# Reshaping an antibody interface against a Pseudomonas response regulatory domain

We start with an antibody Fv that sits against the helices and loops of its target, a response regulatory domain-containing protein from Pseudomonas. Every structure and binding outcome here comes from computation, with nothing measured experimentally.

Here is the target: MDVHDAETSQRYPPIALVAEDEVMLRELMIDVLQNEGFEVAAFGTADEALNFLEGKALLVSVVVSNVRMPGHINGIDLAHIVSKRWPFLPIVLMSGYTGLEIQLPKDVPFLRKPWTIDQLATAVKEMRR

And here is the starting design: VH: EVQLVESGGGLVQPGGSLRLSCAASGFDLDDYYIHWVRQAPGKGLEWVGLIYLIIDKKIYDPKFQDRATISADNSKNTAYLQMNSLRAEDTAVYYCARPEGLKLAYWGQGTLVTVSS VL: DIQMTQSPSSLSASVGDRVTITCRASRDVYNRLNWYQQKPGKAPKVLIYYGNKLAEGVPSRFSGSGSGTDYTLTISSLQPEDFATYYCLQGYNSPDTFGQGTKVEIK

Here is the predicted structure of the unmutated complex.
Amino acid sequence: MDVHDAETSQRYPPIALVAEDEVMLRELMIDVLQNEGFEVAAFGTADEALNFLEGKALLVSVVVSNVRMPGHINGIDLAHIVSKRWPFLPIVLMSGYTGLEIQLPKDVPFLRKPWTIDQLATAVKEMRR
Amino acid sequence: EVQLVESGGGLVQPGGSLRLSCAASGFDLDDYYIHWVRQAPGKGLEWVGLIYLIIDKKIYDPKFQDRATISADNSKNTAYLQMNSLRAEDTAVYYCARPEGLKLAYWGQGTLVTVSS
Amino acid sequence: DIQMTQSPSSLSASVGDRVTITCRASRDVYNRLNWYQQKPGKAPKVLIYYGNKLAEGVPSRFSGSGSGTDYTLTISSLQPEDFATYYCLQGYNSPDTFGQGTKVEIK
Repeated sequence: MDVHDAETSQRYPPIALVAEDEVMLRELMIDVLQNEGFEVAAFGTADEALNFLEGKALLVSVVVSNVRMPGHINGIDLAHIVSKRWPFLPIVLMSGYTGLEIQLPKDVPFLRKPWTIDQLATAVKEMRR
Repeated sequence: EVQLVESGGGLVQPGGSLRLSCAASGFDLDDYYIHWVRQAPGKGLEWVGLIYLIIDKKIYDPKFQDRATISADNSKNTAYLQMNSLRAEDTAVYYCARPEGLKLAYWGQGTLVTVSS
Repeated sequence: DIQMTQSPSSLSASVGDRVTITCRASRDVYNRLNWYQQKPGKAPKVLIYYGNKLAEGVPSRFSGSGSGTDYTLTISSLQPEDFATYYCLQGYNSPDTFGQGTKVEIK
């Protein structure tokens, strides 16, 4: 029964949820994560990513978010919201080399830009639930 | 059923203060942004700010930031807009609104604030 | 701040007319542009969101189009209940900003 329970819990495709405001980088992330076997839901703001979670958080295996984005909330805000509302959902934050002071929630891994395809793939696979 | 009801409007002298209430029903206040929008008589809509209570995030249009405070009381499922140092140009109907997805789908009926000597 | 310039500020039209209202942003808002209808004494009602998506329960005569900085609300065949004021709203960057409005009147 454990095998059937695991198979039943995986009837839904695993989703990687992406929040990245730069179009070309977002498209690259979609390609990388699809090649790793995820279905990808990708948005240009953290607000839109949050809206997706409102209806579909149980289908999401991992969130990958830029820190700075337009909208009402940023990636750090999103990490705090996820930790409070969906505490078992892993999130990875990304930031550039510009040296921003970042106060991260506990146990949130950080992926420094520029990252390699392998670094992104590894970070997401190690964090997925 | 999602509902928002504003209250607390009325006549105020210039330089005075007023606290408006936005009572929410049919949903938990801290799960959603609550926006404040105003409209002067015969004029267009103007965004004032918002609160997202679960992370205590508040955003204001800079033109109000020195004299507006948005807050909430989760035990009463109510958001508040405190306006200080009121001027004649603050005369408006004040609305609160909640998003549904990517749009402000739920609005209260508005409460009128009149700033006059 | 992103400024939203709406045109025309008012127009007169007859039932059955095609009505077009434009909204220009001072910079790209990436389809985070909504359209609202407001009748006197009432709260605004959302018609279009994300540039071109029709809100639930809104008649199909309403449509949104455009991208980047230029967005358009179209009413394909004006009905008596469509005489109202229309506003665009950008939600891409804070503070959120409305256009100044377009009043559609019967003539």

Numbering runs sequentially along each chain. Antibody residues carry HC or LC, for heavy or light chain, and unprefixed residues belong to the target.

The target loop around His72 lies between the two chains, met by HC Tyr33, HC Leu50, HC Ile59 and LC Asp96. The second HC binding loop, CDR-H2, covers the helical stretch from Asp77 to Arg85. Salt bridges join HC Asp31 to Arg85, HC Lys57 to Asp77, and LC Arg32 to Glu48. Each candidate is built on, and compared with, the best design so far, which we call the parent.

## HC Lys57Leu + HC Ile59Tyr + LC Tyr50Arg + LC Asn93His

This candidate is predicted to bind far more weakly than the parent, and it has no reliable pose. Leucine cannot keep the HC Lys57 salt bridge to Asp77, and tyrosine may crowd His72, where HC Ile59 rests. The original LC residues only graze the target, but we cannot single out a culprit.

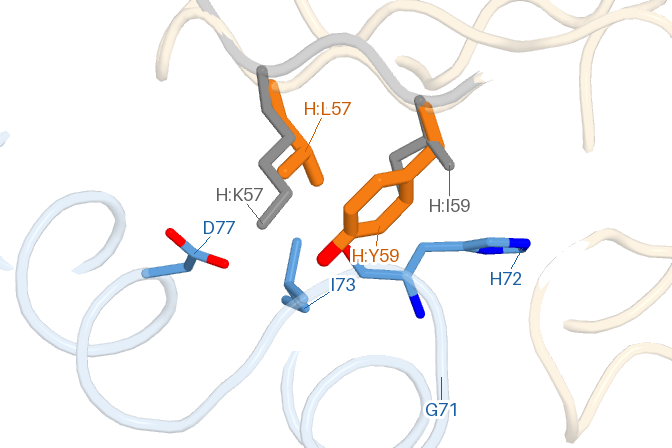
HC Lys57Leu + HC Ile59Tyr, overlaid on the parent's pose near His72 and Asp77, with old side chains gray, new ones orange and target residues blue. These views use one predicted model apiece and draw its polar contacts as dashes; only those that persist from model to model count as bonds in the text.

## LC Tyr50Met

With LC Tyr50Met, predicted affinity is essentially unchanged, so the parent stays. Tyrosine only brushes Glu48, and methionine does the same, suggesting that the ring contributes little in this design.

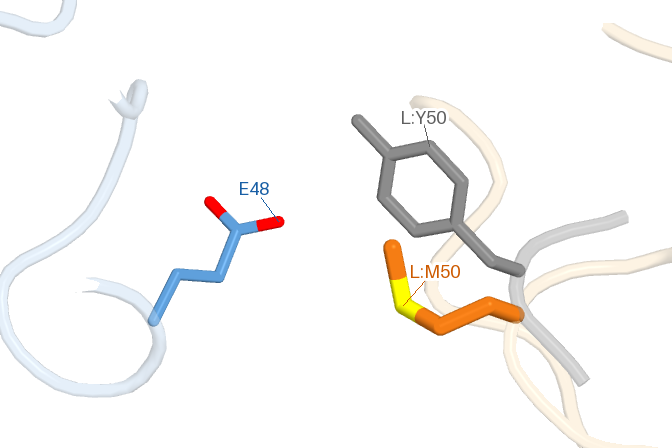
LC Tyr50Met beside target Glu48.

## HC Tyr52Trp

HC Tyr52Trp is predicted to impair binding severely. The tyrosine lies against target Leu50 and Ile81 and hydrogen bonds to Arg85, whereas the candidate cannot be placed with confidence. Tryptophan's double ring may simply need more room than these helices offer.

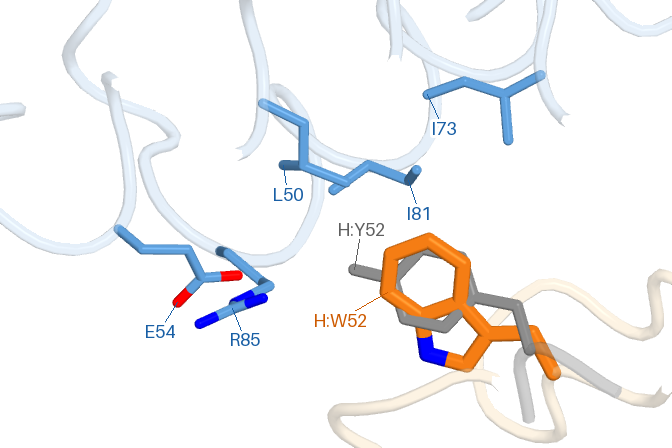
HC Tyr52Trp among target Leu50, Ile81 and Arg85.

## HC Ile59Leu + LC Tyr50Arg

This pair scores below the parent. HC Leu59 still rests on His72, and LC Arg50 skims Glu48 just as tyrosine does, forming no salt bridge. The visible loss is elsewhere, as HC Asp31 gives up its packing and salt bridge with Arg85. The pose may shift, though the local contacts do not say why.

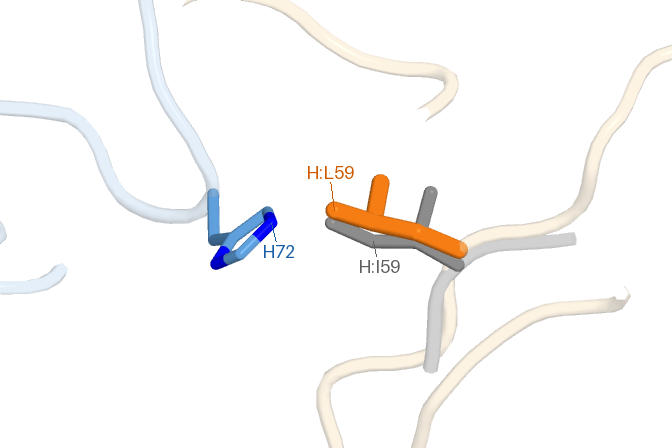
HC Ile59Leu next to target His72.

## HC Gly101Asn + HC Leu102Phe + LC Ser94Leu + LC Asp96Asn

Predicted affinity falls sharply with these replacements, and no dependable pose emerges. In the parent, HC Leu102 leans on Glu48 and LC Asp96 hydrogen bonds to His72, while the other two positions make glancing contact. Added bulk could be responsible, as could the loss of charge beside His72.

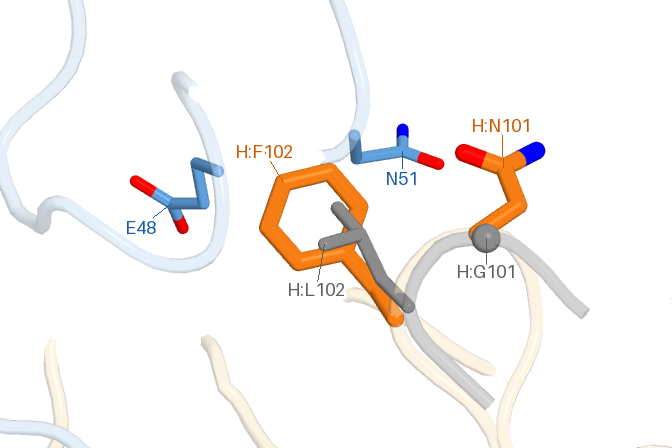
HC Gly101Asn + HC Leu102Phe, overlaid on the parent's pose near target Glu48 and Asn51.

## HC Ile55Thr

HC Ile55Thr scores far below the parent. Isoleucine lies across Asp77, His80 and Ile81, and with threonine the pose becomes uncertain. Threonine keeps the branched shape but is smaller and polar, so we can infer that this helical patch prefers a nonpolar cover.

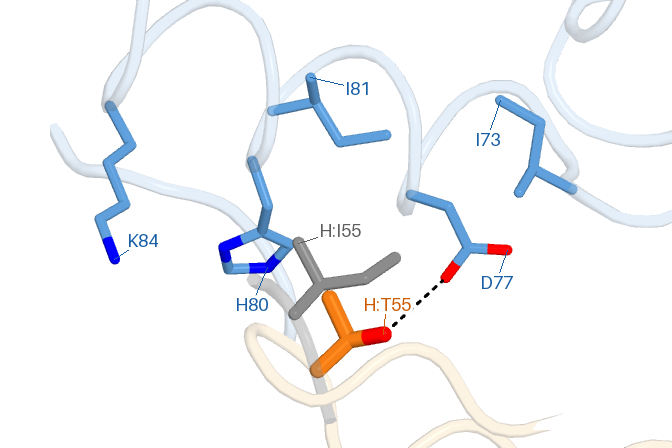
HC Ile55Thr with target Asp77, His80 and Ile81.

## HC Lys57Arg

The HC Lys57Arg candidate is predicted to bind worse. Arginine keeps the Asp77 salt bridge and adds a hydrogen bond to the His72 backbone, but loses lysine's packing against Asp77. Fit seems to matter here as well as charge, and an extra hydrogen bond guarantees nothing.

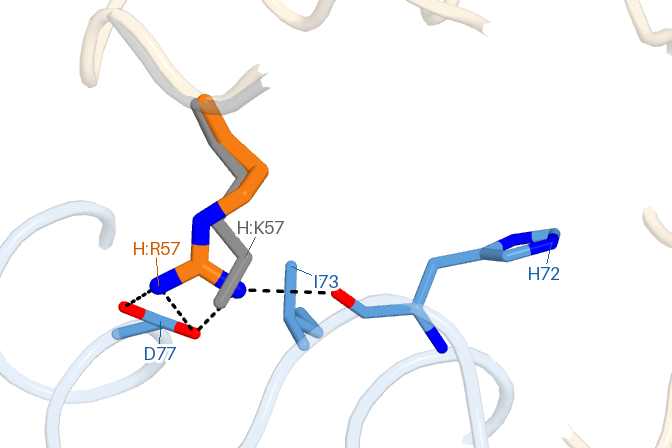
HC Lys57Arg near target His72, Ile73 and Asp77.

## HC Lys57Arg + LC Tyr50Phe

Together, these replacements are predicted to impair binding greatly. HC Arg57 again bridges to Asp77 without lysine's packing, and now lacks the His72 hydrogen bond too. Phenylalanine appears to deepen the loss, although its contacts offer no explanation: like tyrosine, it hardly reaches Glu48.

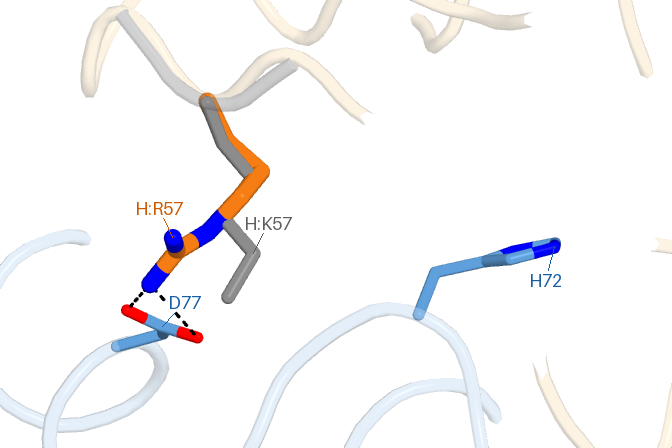
HC Lys57Arg with target His72 and Asp77.

## HC Leu50Glu + HC Ile54Arg + HC Gly101Ala + LC Arg32Met

This combination is predicted to bind much more weakly, and its placement is unresolved. Methionine cannot form the LC Arg32 salt bridge to Glu48. Glutamate puts a charge where leucine meets His72, arginine brings positive charge toward Lys84 and Arg85, and alanine adds a methyl near Asn51. Any of these could contribute.

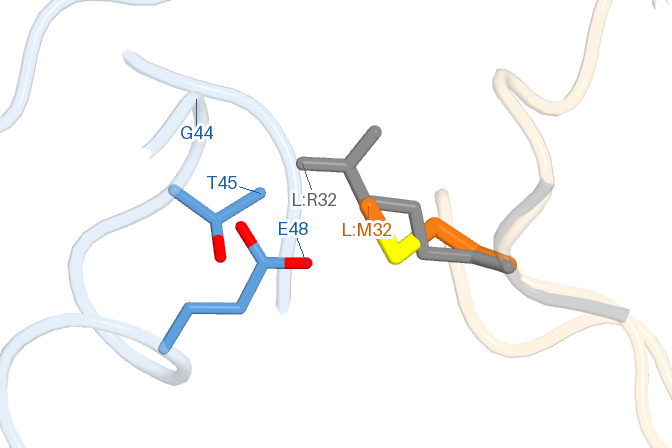
LC Arg32Met, overlaid on the parent's pose near target Thr45 and Glu48.

## HC Tyr52Leu + HC Lys103Ala

This pair scores above the parent and takes its place. HC Leu52 gives up tyrosine's packing and its hydrogen bond to Arg85, only grazing Ile73 and Ile81. HC position 103 has no lasting target contact before or after. A smaller residue at HC position 52 may relieve crowding, which would fit the tryptophan result, but the contacts do not explain the gain, and neither replacement is tested alone.

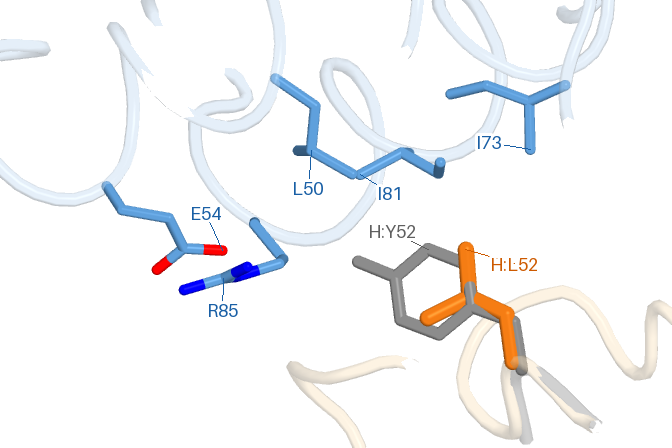
HC Tyr52Leu among target Leu50, Ile73, Ile81 and Arg85.

## HC Asp31Ile

With HC Asp31Ile, predicted affinity rises, and we carry the replacement forward. Aspartate's salt bridge and backbone hydrogen bond to Arg85 give way to packing against Glu54, Arg85 and Trp86. Nearby, HC Tyr32 gains packing and a hydrogen bond with Glu54, and HC Ile54 reaches Ile81. Broader packing plausibly outweighs a charge pair that must compete with water.

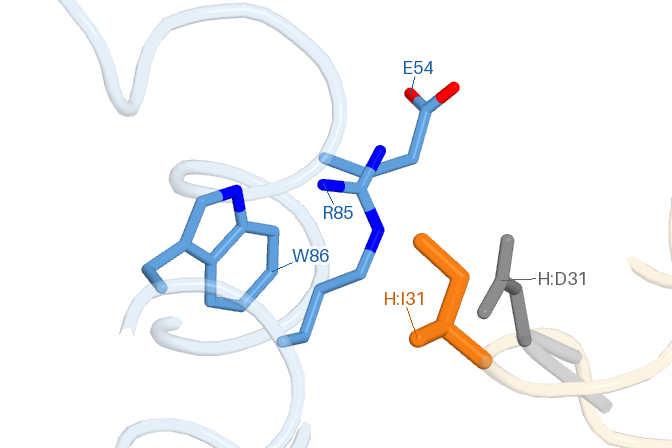
HC Asp31Ile beside target Glu54, Arg85 and Trp86.

## HC Tyr33Phe

HC Tyr33Phe scores about level with the parent and is not kept. The ring stays against His72 and Ile73, while packing replaces the hydrogen bond to Asp47. Some neighboring contacts with Glu54 and Arg85 also disappear, yet the hydroxyl seems dispensable.

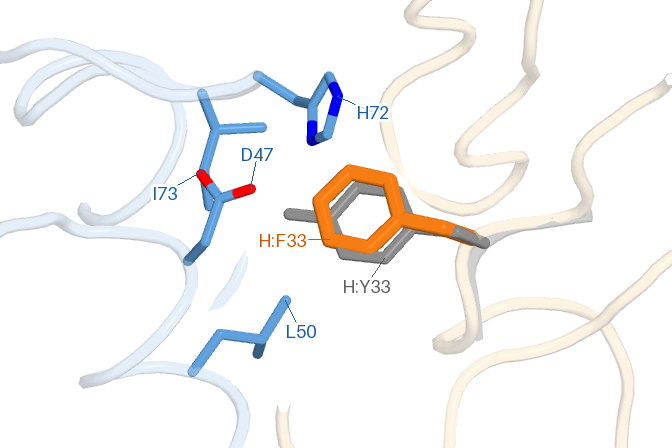
HC Tyr33Phe with target Asp47, His72 and Ile73.

## LC Asn93Leu

LC Asn93Leu leaves predicted affinity about where it is, and the parent stands. Asparagine lightly touches Pro70 and Gly71, whereas leucine settles against Pro70. That closer nonpolar contact apparently adds little.

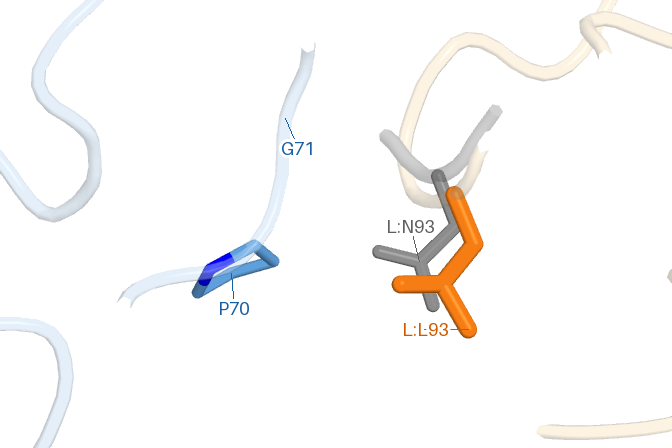
LC Asn93Leu beside target Pro70 and Gly71.

## HC Ile54Leu + HC Lys58Thr + HC Gly101Asn + LC Ser94Pro

This candidate is predicted to bind more tightly and becomes the parent. HC Leu54 preserves the packing on Ile81, Lys84 and Arg85 and the backbone hydrogen bond to Lys84. HC position 58 still has no steady contact, and HC Asn101, like glycine, only skims Asn51. LC Pro94 nestles against Gly71 and His72, which serine merely brushes, and its ring may stiffen the antibody loop.

Elsewhere, HC Leu102 gains packing with Asp47 and Asn51, and LC Arg32 with Glu48. Meanwhile HC Ile31 leaves Glu54 and Trp86, and HC Tyr32 loses its hydrogen bond to Glu54. The credit belongs to the set as a whole.

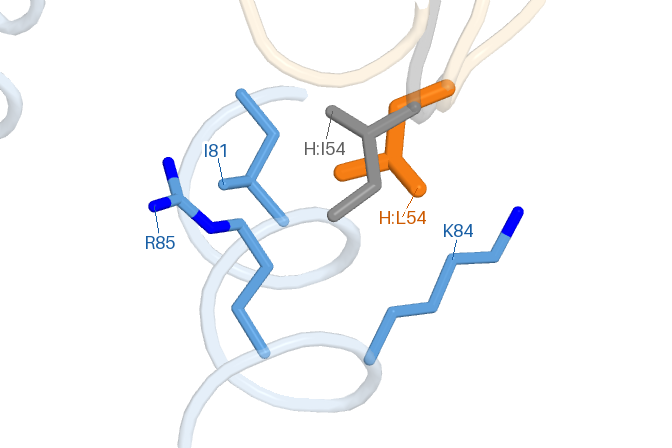
HC Ile54Leu with target Ile81, Lys84 and Arg85.

## HC Tyr33Thr + LC Tyr50Arg + LC Gly91Asp + LC Asn93Val

Predicted affinity holds roughly steady with this set, so we keep the parent. HC Thr33 loses tyrosine's contacts with Asp47, His72 and Ile73. In this parent, LC Tyr50 hydrogen bonds to Glu48 and LC Asn93 to the Gly71 backbone, and both bonds go. LC Asp91, like glycine, scarcely meets His72. However, LC Arg32 trades its Glu48 packing for a salt bridge to Asp47 and a hydrogen bond to Thr45, which may compensate.

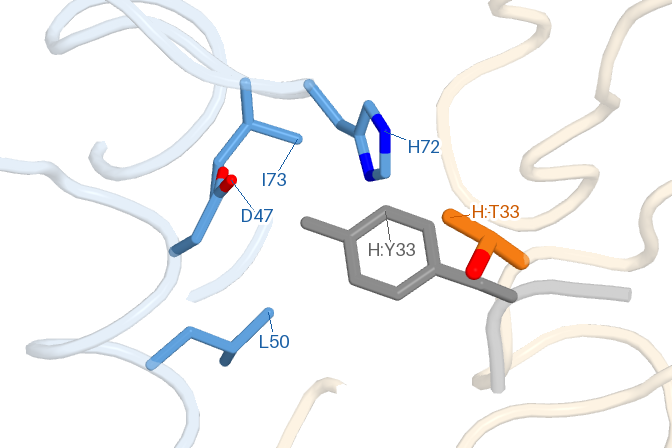
HC Tyr33Thr near target Asp47, His72 and Ile73.

## HC Ile31Thr + HC Ile55Phe

This pair is predicted to bind far worse. HC Thr31 retains only a trace of isoleucine's contact with Arg85. HC Phe55 keeps His80 and Ile81 but loses Asp77, and the hydrogen bonds from HC Leu54 to Lys84 and HC Lys57 to His72 vanish. The larger ring may displace CDR-H2, though we cannot separate the two replacements.

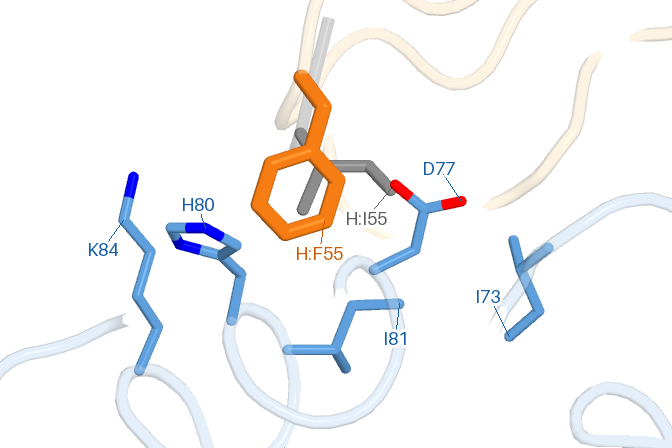
HC Ile55Phe among target Asp77, His80, Ile81 and Lys84.

## The resulting design and what the target favors

The best design carries HC Asp31Ile + HC Tyr52Leu + HC Ile54Leu + HC Lys58Thr + HC Gly101Asn + HC Lys103Ala + LC Ser94Pro. It is predicted to bind far more tightly than the start, with a confidently modelled interface.

Here is its sequence: VH: EVQLVESGGGLVQPGGSLRLSCAASGFDLDIYYIHWVRQAPGKGLEWVGLILLLIDKTIYDPKFQDRATISADNSKNTAYLQMNSLRAEDTAVYYCARPENLALAYWGQGTLVTVSS VL: DIQMTQSPSSLSASVGDRVTITCRASRDVYNRLNWYQQKPGKAPKVLIYYGNKLAEGVPSRFSGSGSGTDYTLTISSLQPEDFATYYCLQGYNPPDTFGQGTKVEIK

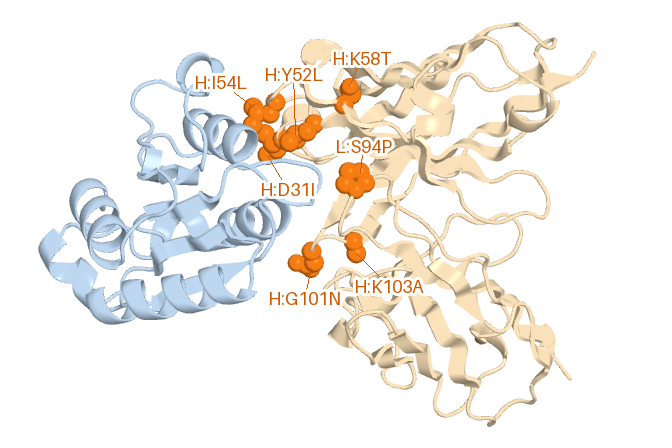
The whole final complex, with the target pale blue, the binder pale orange and side chains that differ from the start as orange spheres.

So what does this target want? Along the helical stretch from Asp77 to Arg85, the predictions favor medium-sized aliphatic side chains: HC Ile31, HC Ile55, and leucine or isoleucine at HC position 54. They prefer lysine to arginine at HC position 57, opposite Asp77. HC Leu52 is favored too, though only tested alongside HC Ala103.

Around His72, the favored design offers nonpolar packing from HC Leu50, HC Ile59 and LC Pro94, with a hydrogen bond from LC Asp96, while LC Tyr92 covers Pro70. HC Leu102, LC Arg32 and LC Tyr50 meet Glu48. HC position 33 and LC position 93 appear more tolerant of change.

The predictions argue most directly against tryptophan at HC position 52 and threonine at HC position 55. With less certainty about the individual causes, they also discourage combinations that put an aromatic ring at HC position 55 or strip the charged partners from Asp77, Glu48 or His72.